# Mutating a helical minibinder against a Clostridium estertheticum protein

A tryptophan, followed by an isoleucine, an aspartate and a lysine, marks one loop of the site considered here. The target was a PD(D/E)XK endonuclease domain-containing protein from Clostridium estertheticum, possibly a single domain of it.

Target sequence: MIGEHYVLCELLRNEFQAYIANGSTQEGWDIIVILKSKVLKLQVKTAQWIDKGTTAINGKFSEDNYDFLVIVLINFCSEKYTTFIISKNELEMKNEKYSRGLINMKNNKVLYTNKTITLNNLKDNSTKKLFCNLFQNKWGKFK

Starting binder: SRYTEEMLDAAVSISDYGAEMLQRVDDDDDELYDYYSALHSRYNRIAFVLQMELKRQEAEAAQ

The binder had 63 residues in two helices joined by a loop, and it began without a reliable pose on the target. All structures were predicted, and every outcome was computed from those models rather than measured. Each trial was compared with the parent sequence, the best design up to that point.

## Trial 1: Q23->R and K55->R

These mutations underperformed the parent sequence in silico. They placed arginine in each binder helix, but neither design docked convincingly, so no contacts could explain the difference.

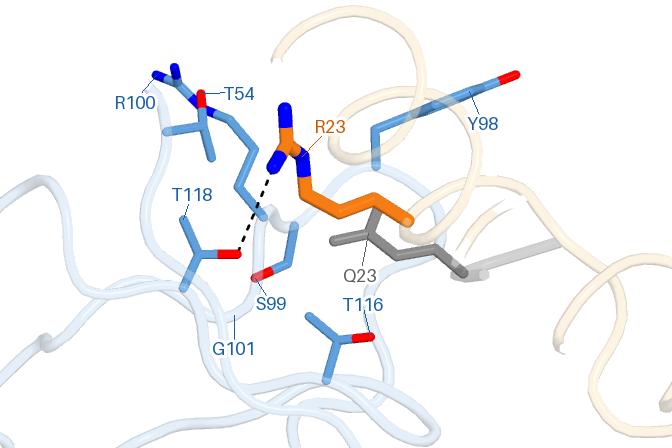
Q23->R near target T54, Y98 to G101, T116 and T118, with the old side chain gray, the new one orange and target residues blue. In every panel, a dashed line is a polar contact in that particular model; the text follows the consensus of the predictions, so the two can differ.

## Trial 2: Q23->Y

Tyrosine outperformed glutamine in silico and was carried forward. A credible pose emerged, with binder Y23 in helix 1 lying against target N104. The broad ring may have offered a better packing surface than a flexible side chain.

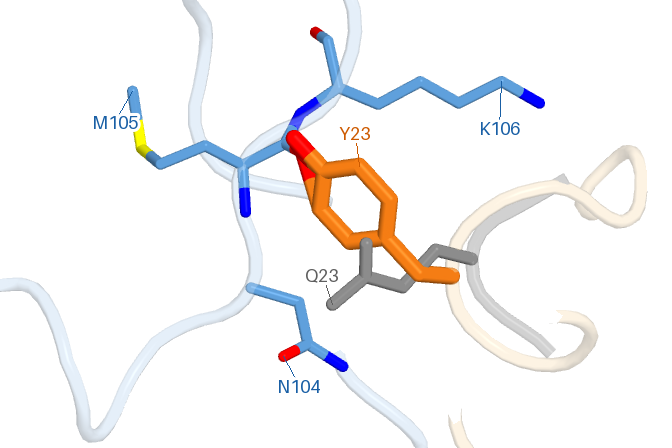
Q23->Y beside target N104, M105 and K106, with the old binder laid onto the new pose.

## Trial 3: D27->V and Q51->A

The pair underperformed by a wide margin in silico, and the pose became uncertain. Binder loop residue D27 had only grazed target T113 and K115, whereas Q51 in helix 2 had hydrogen-bonded to the backbone of target W49 and D51. Alanine cannot replace those bonds, making it the likelier, though unproven, cause.

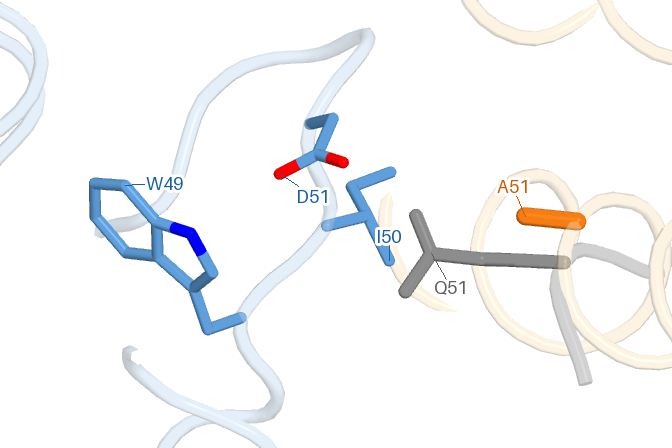
Q51->A beside target W49, I50 and D51.

## Trial 4: S15->G and Y23->P

This variant underperformed in silico and had no dependable pose. Binder S15 had brushed target T54, while Y23 had rested on target N104. Besides the loss of the ring, glycine and proline could both have destabilized helix 1.

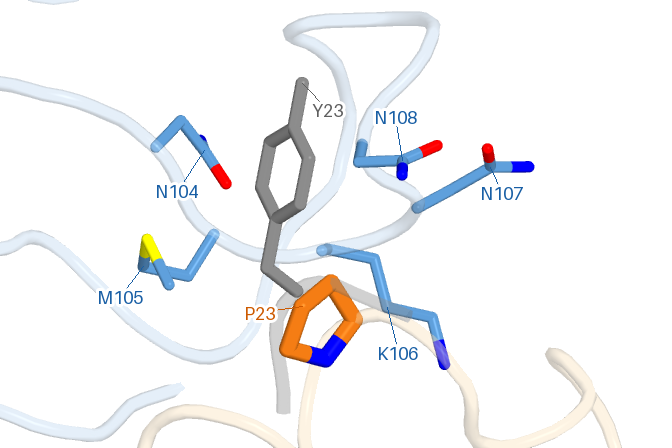
Y23->P near target N104 to N108.

## Trial 5: H40->Y

The mutant outperformed the parent sequence in silico and replaced it. Binder H40 in helix 2 had packed against target T54 and A56. Tyrosine preserved that packing and added hydrogen bonds to their backbone, probably because its hydroxyl reached farther than histidine could.

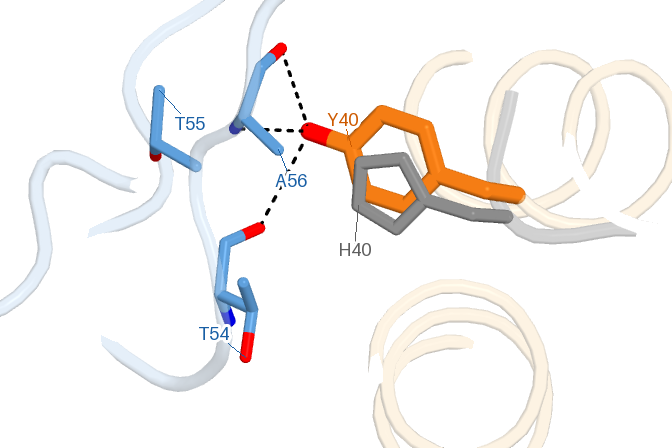
H40->Y beside target T54, T55 and A56.

## Trial 6: D16->H

Histidine underperformed aspartate in silico. Binder D16 in helix 1 had hydrogen-bonded to both the side chain and backbone of target T54. Histidine kept only the side-chain bond, and binder A19 lost its packing on T54. A compact carboxylate apparently fitted this loop better.

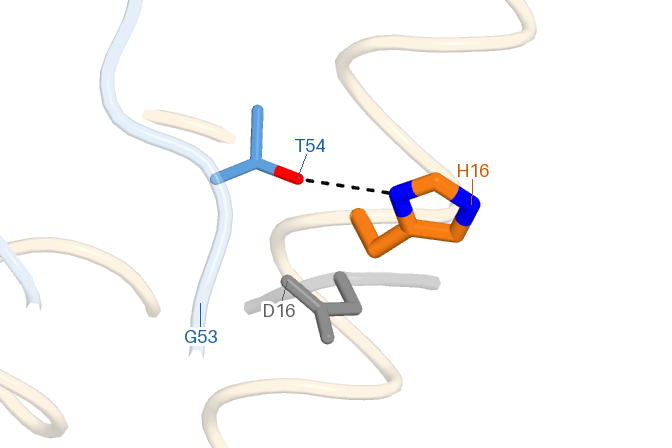
D16->H beside target G53 and T54.

## Trial 7: Y23->F and F48->I

Together, these mutations underperformed severely in silico, leaving no trustworthy pose. In the parent sequence, binder Y23 now hydrogen-bonded to target T118, and F48 in helix 2 covered target Q48, I50, I74 and N75. Losing either the hydroxyl at 23 or the ring at 48 could have been responsible.

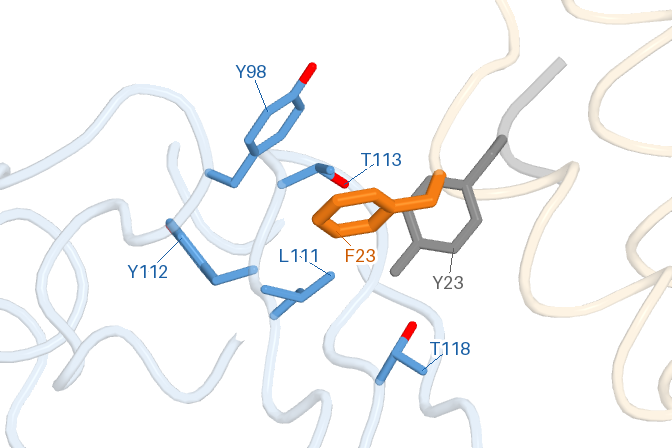
Y23->F near target Y98, L111, Y112, T113 and T118.

## Trial 8: L22->H

In silico, this mutation underperformed. Binder L22 in helix 1 had made only glancing contact with target N58 and T116, while histidine hydrogen-bonded to both and packed on T116. The added contacts did not explain the result.

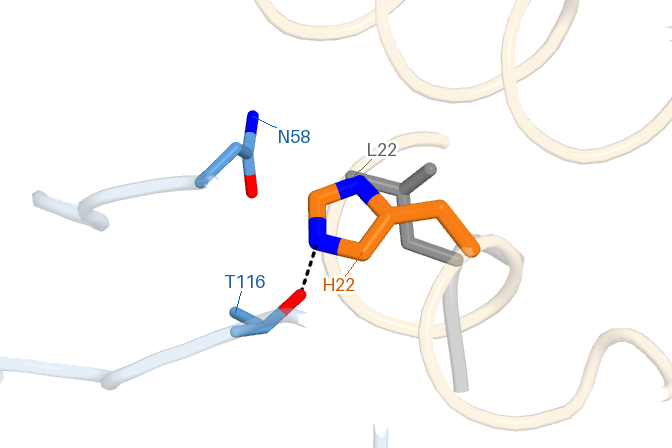
L22->H beside target N58 and T116.

## Trial 9: S37->V and Y40->I

The double mutant greatly underperformed in silico and could not be placed reliably. Binder S37 had hydrogen-bonded to target N58, and Y40 to the backbone of target T54 and A56. Both mutations removed hydroxyls from helix 2, plausibly leaving these polar groups without partners.

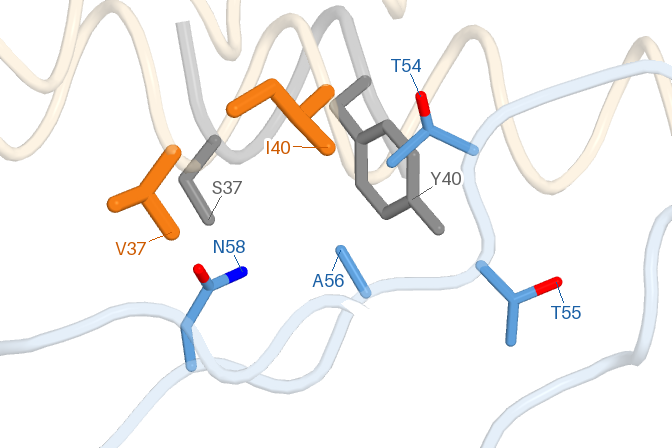
Y40->I and S37->V beside target T54, T55, A56 and N58.

## Trial 10: R45->Y and K55->H

This combination also underperformed heavily in silico, with an unresolved pose. In helix 2, binder R45 had scarcely reached target Q48, but K55 had formed a salt bridge with target D51. Shorter, mostly neutral histidine would replace that lysine poorly, although the tyrosine may have contributed.

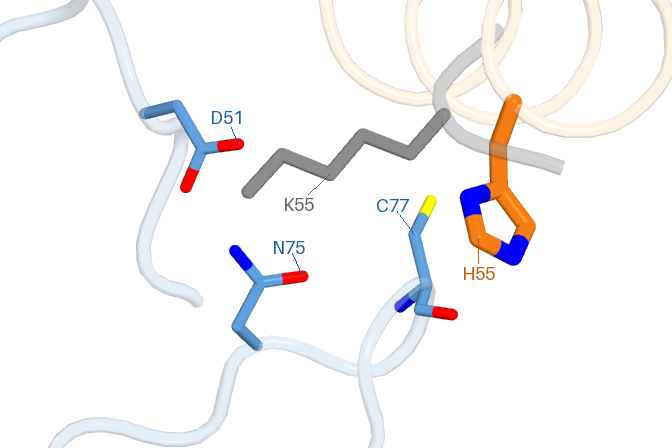
K55->H near target D51, N75 and C77.

## Trial 11: F48->Y

Tyrosine underperformed phenylalanine in silico. The binder's ring stayed on target Q48 and I50 and gained a hydrogen bond to N75, but no longer packed against I74 or N75. This partly hydrophobic patch seemed to favor an unsubstituted ring.

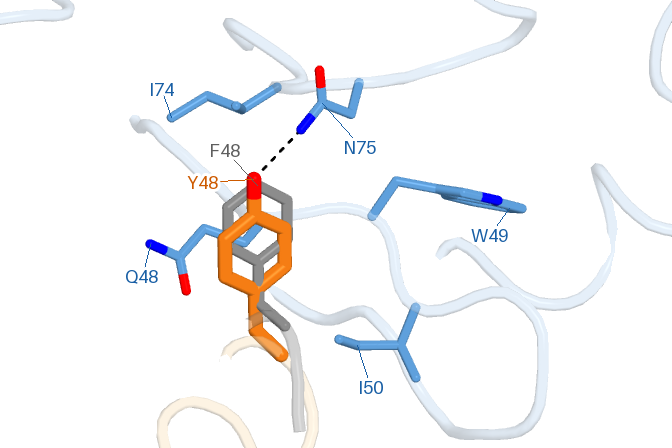
F48->Y among target Q48, W49, I50, I74 and N75.

## Trial 12: D16->N and M52->R

These mutations underperformed sharply in silico, and no convincing pose remained. Binder D16 had hydrogen-bonded to target T54, and M52 in helix 2 had packed on target N75. One mutation removed a negative charge and the other added a positive one, and their effects could not be separated.

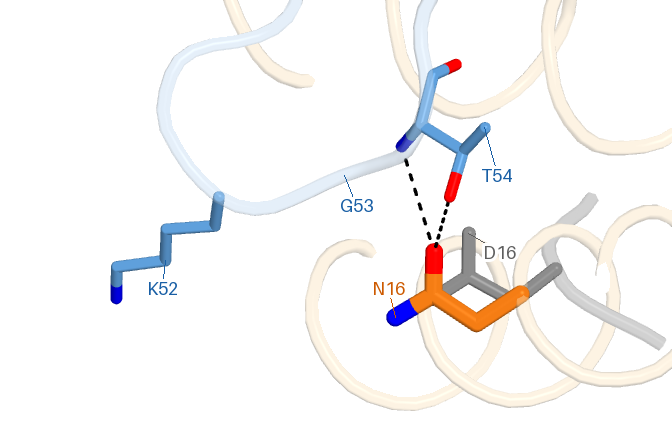
D16->N beside target K52, G53 and T54.

## Trial 13: D27->E and N44->H

The pair outperformed by a wide margin in silico and became the parent sequence. Binder residue 27 kept its main-chain hydrogen bond to target K115. In helix 2, H44 retained asparagine's bond to the target T54 backbone, added one to the Q48 backbone, and packed on Q48, I50 and T55.

Meanwhile, binder Y40 lost its bond to target T54, and binder F48 left target I74. The histidine ring, able both to pack and to hydrogen-bond, was the likelier source of the gain, but it was not tested alone.

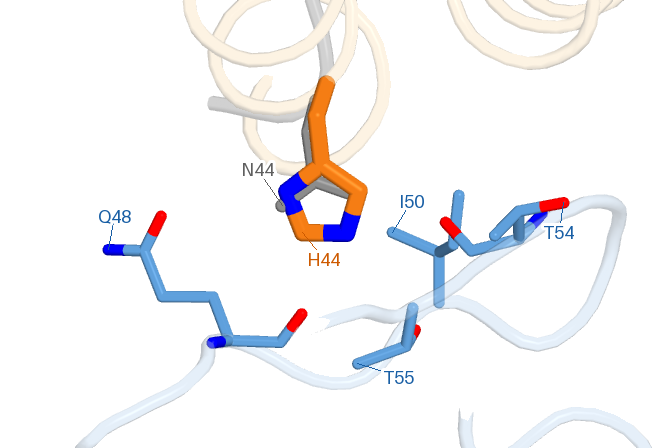
N44->H among target Q48, I50, T54 and T55.

## Trial 14: D16->Q and Y33->A

This design underperformed in silico. Glutamine at binder position 16 gave up the hydrogen bonds to target T54. In helix 2, alanine still touched target K115 but lacked Y33's bonds to target N58, T116 and the K115 backbone. Binder L22 gained packing on K115, while E27 lost its bond there. Either mutation could have been costly.

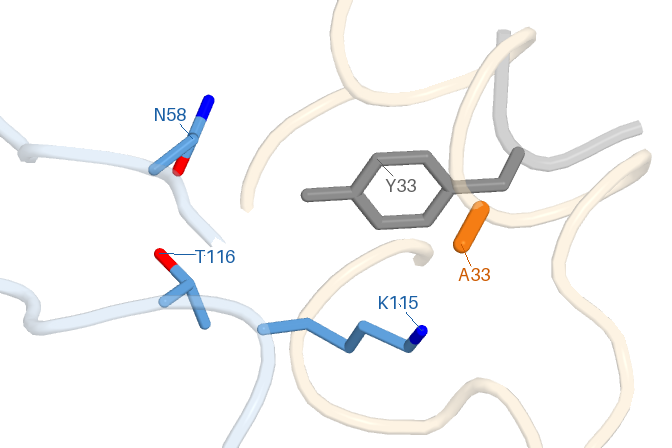
Y33->A beside target N58, K115 and T116.

## Trial 15: L22->I and Q51->M

The variant substantially underperformed in silico. Binder I22 packed on target T116, which leucine had only skimmed. Binder M51 lay against target D51 and K52, giving up glutamine's packing on I50 and its bonds to the W49 and D51 backbone. As in trial 3, losing the amide was a plausible cause, though not an isolated one.

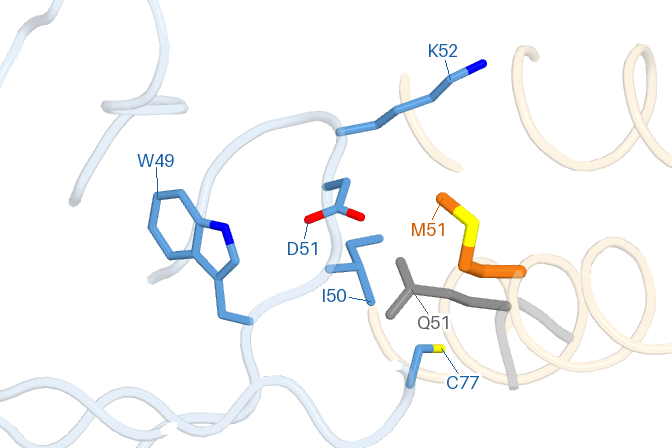
Q51->M near target W49 to K52 and C77.

## Trial 16: Y33->F and M52->E

These mutations outperformed the parent sequence in silico, and both were kept. Binder F33 still packed on target K115, without tyrosine's hydrogen bonds. Binder E52 hydrogen-bonded to target N75, which methionine had by then barely reached. The new bond may have driven the gain, but the pairing showed only that the hydroxyl at 33 was dispensable in this setting.

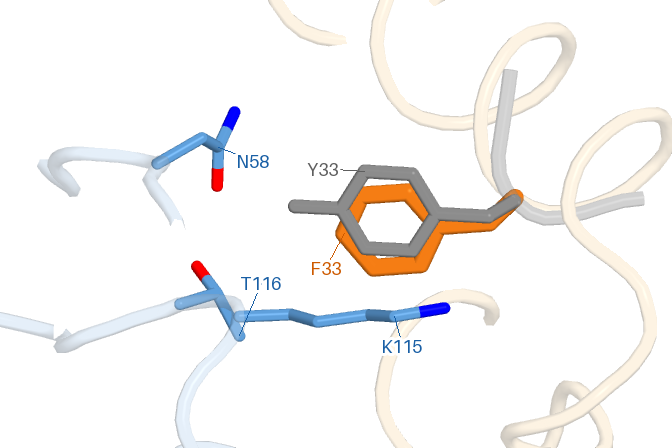
Y33->F beside target N58, K115 and T116.

## Trial 17: D16->Q and D30->E

Lengthening these side chains gave a design that underperformed in silico. Binder Q16 again lacked the hydrogen bonds to target T54, and E30 in helix 2 lost aspartate's salt bridge to target K115. Binder H44 regained packing on target Q48, but binder E5 lost its salt bridge to target K52. Trial 16 had kept both aspartates, and their shorter reach may have suited these partners.

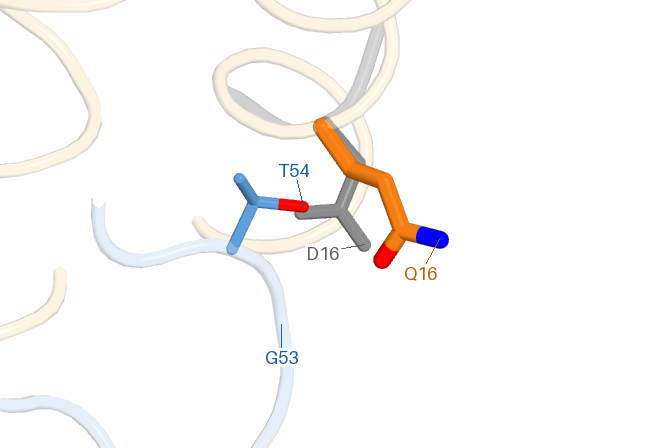
D16->Q beside target G53 and T54.

## The resulting design

The best design came from trial 16 and carried Q23->Y, D27->E, Y33->F, H40->Y, N44->H and M52->E. It far outperformed the starting binder in silico, and its interface was predicted with confidence.

Final binder: SRYTEEMLDAAVSISDYGAEMLYRVDEDDDELFDYYSALYSRYHRIAFVLQEELKRQEAEAAQ

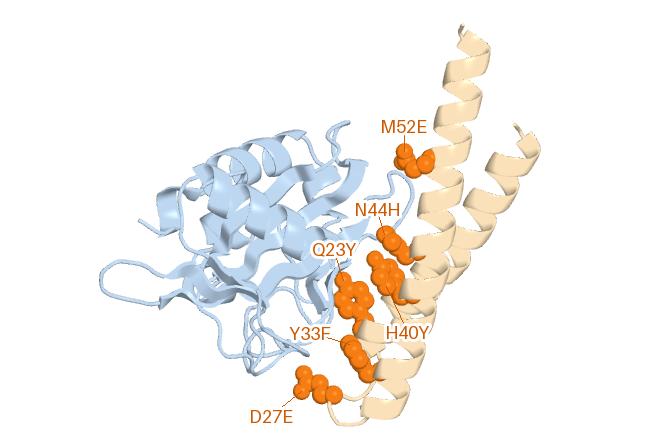
The final complex, with the target pale blue, the binder pale orange and side chains that differ from the start as orange spheres.

## What this target wants from a binder

The predictions favored hydrogen-bonding side chains along the exposed backbone from target Q48 to A56. Binder D16 engaged T54, Y40 engaged A56, H44 engaged Q48 and T54, and Q51 engaged W49 and D51. Binder S37 and E52 supplied polar partners for target N58 and N75.

Rings provided much of the modelled packing. Phenylalanine was preferred at binder position 48, over target Q48, I50 and N75, with binder H44 and A47 also covering I50. Binder F33 rested on target K115. Tyrosine was favored at binder position 23, although its partner varied between models and ended as target K106.

Complementary charges completed the predicted interface: binder E5 and D9 paired with target K52, binder D30 with target K115, and binder K55 with target D51.

The predictions argued against histidine at binder positions 16 and 22 and tyrosine at 48, each tested alone. Paired mutations gave less certain warnings against replacing D16 with an amide, making positions 37, 40 or 51 nonpolar, disturbing the salt bridges, or putting glycine and proline into helix 1. Added hydrogen bonds alone did not ensure better predicted binding.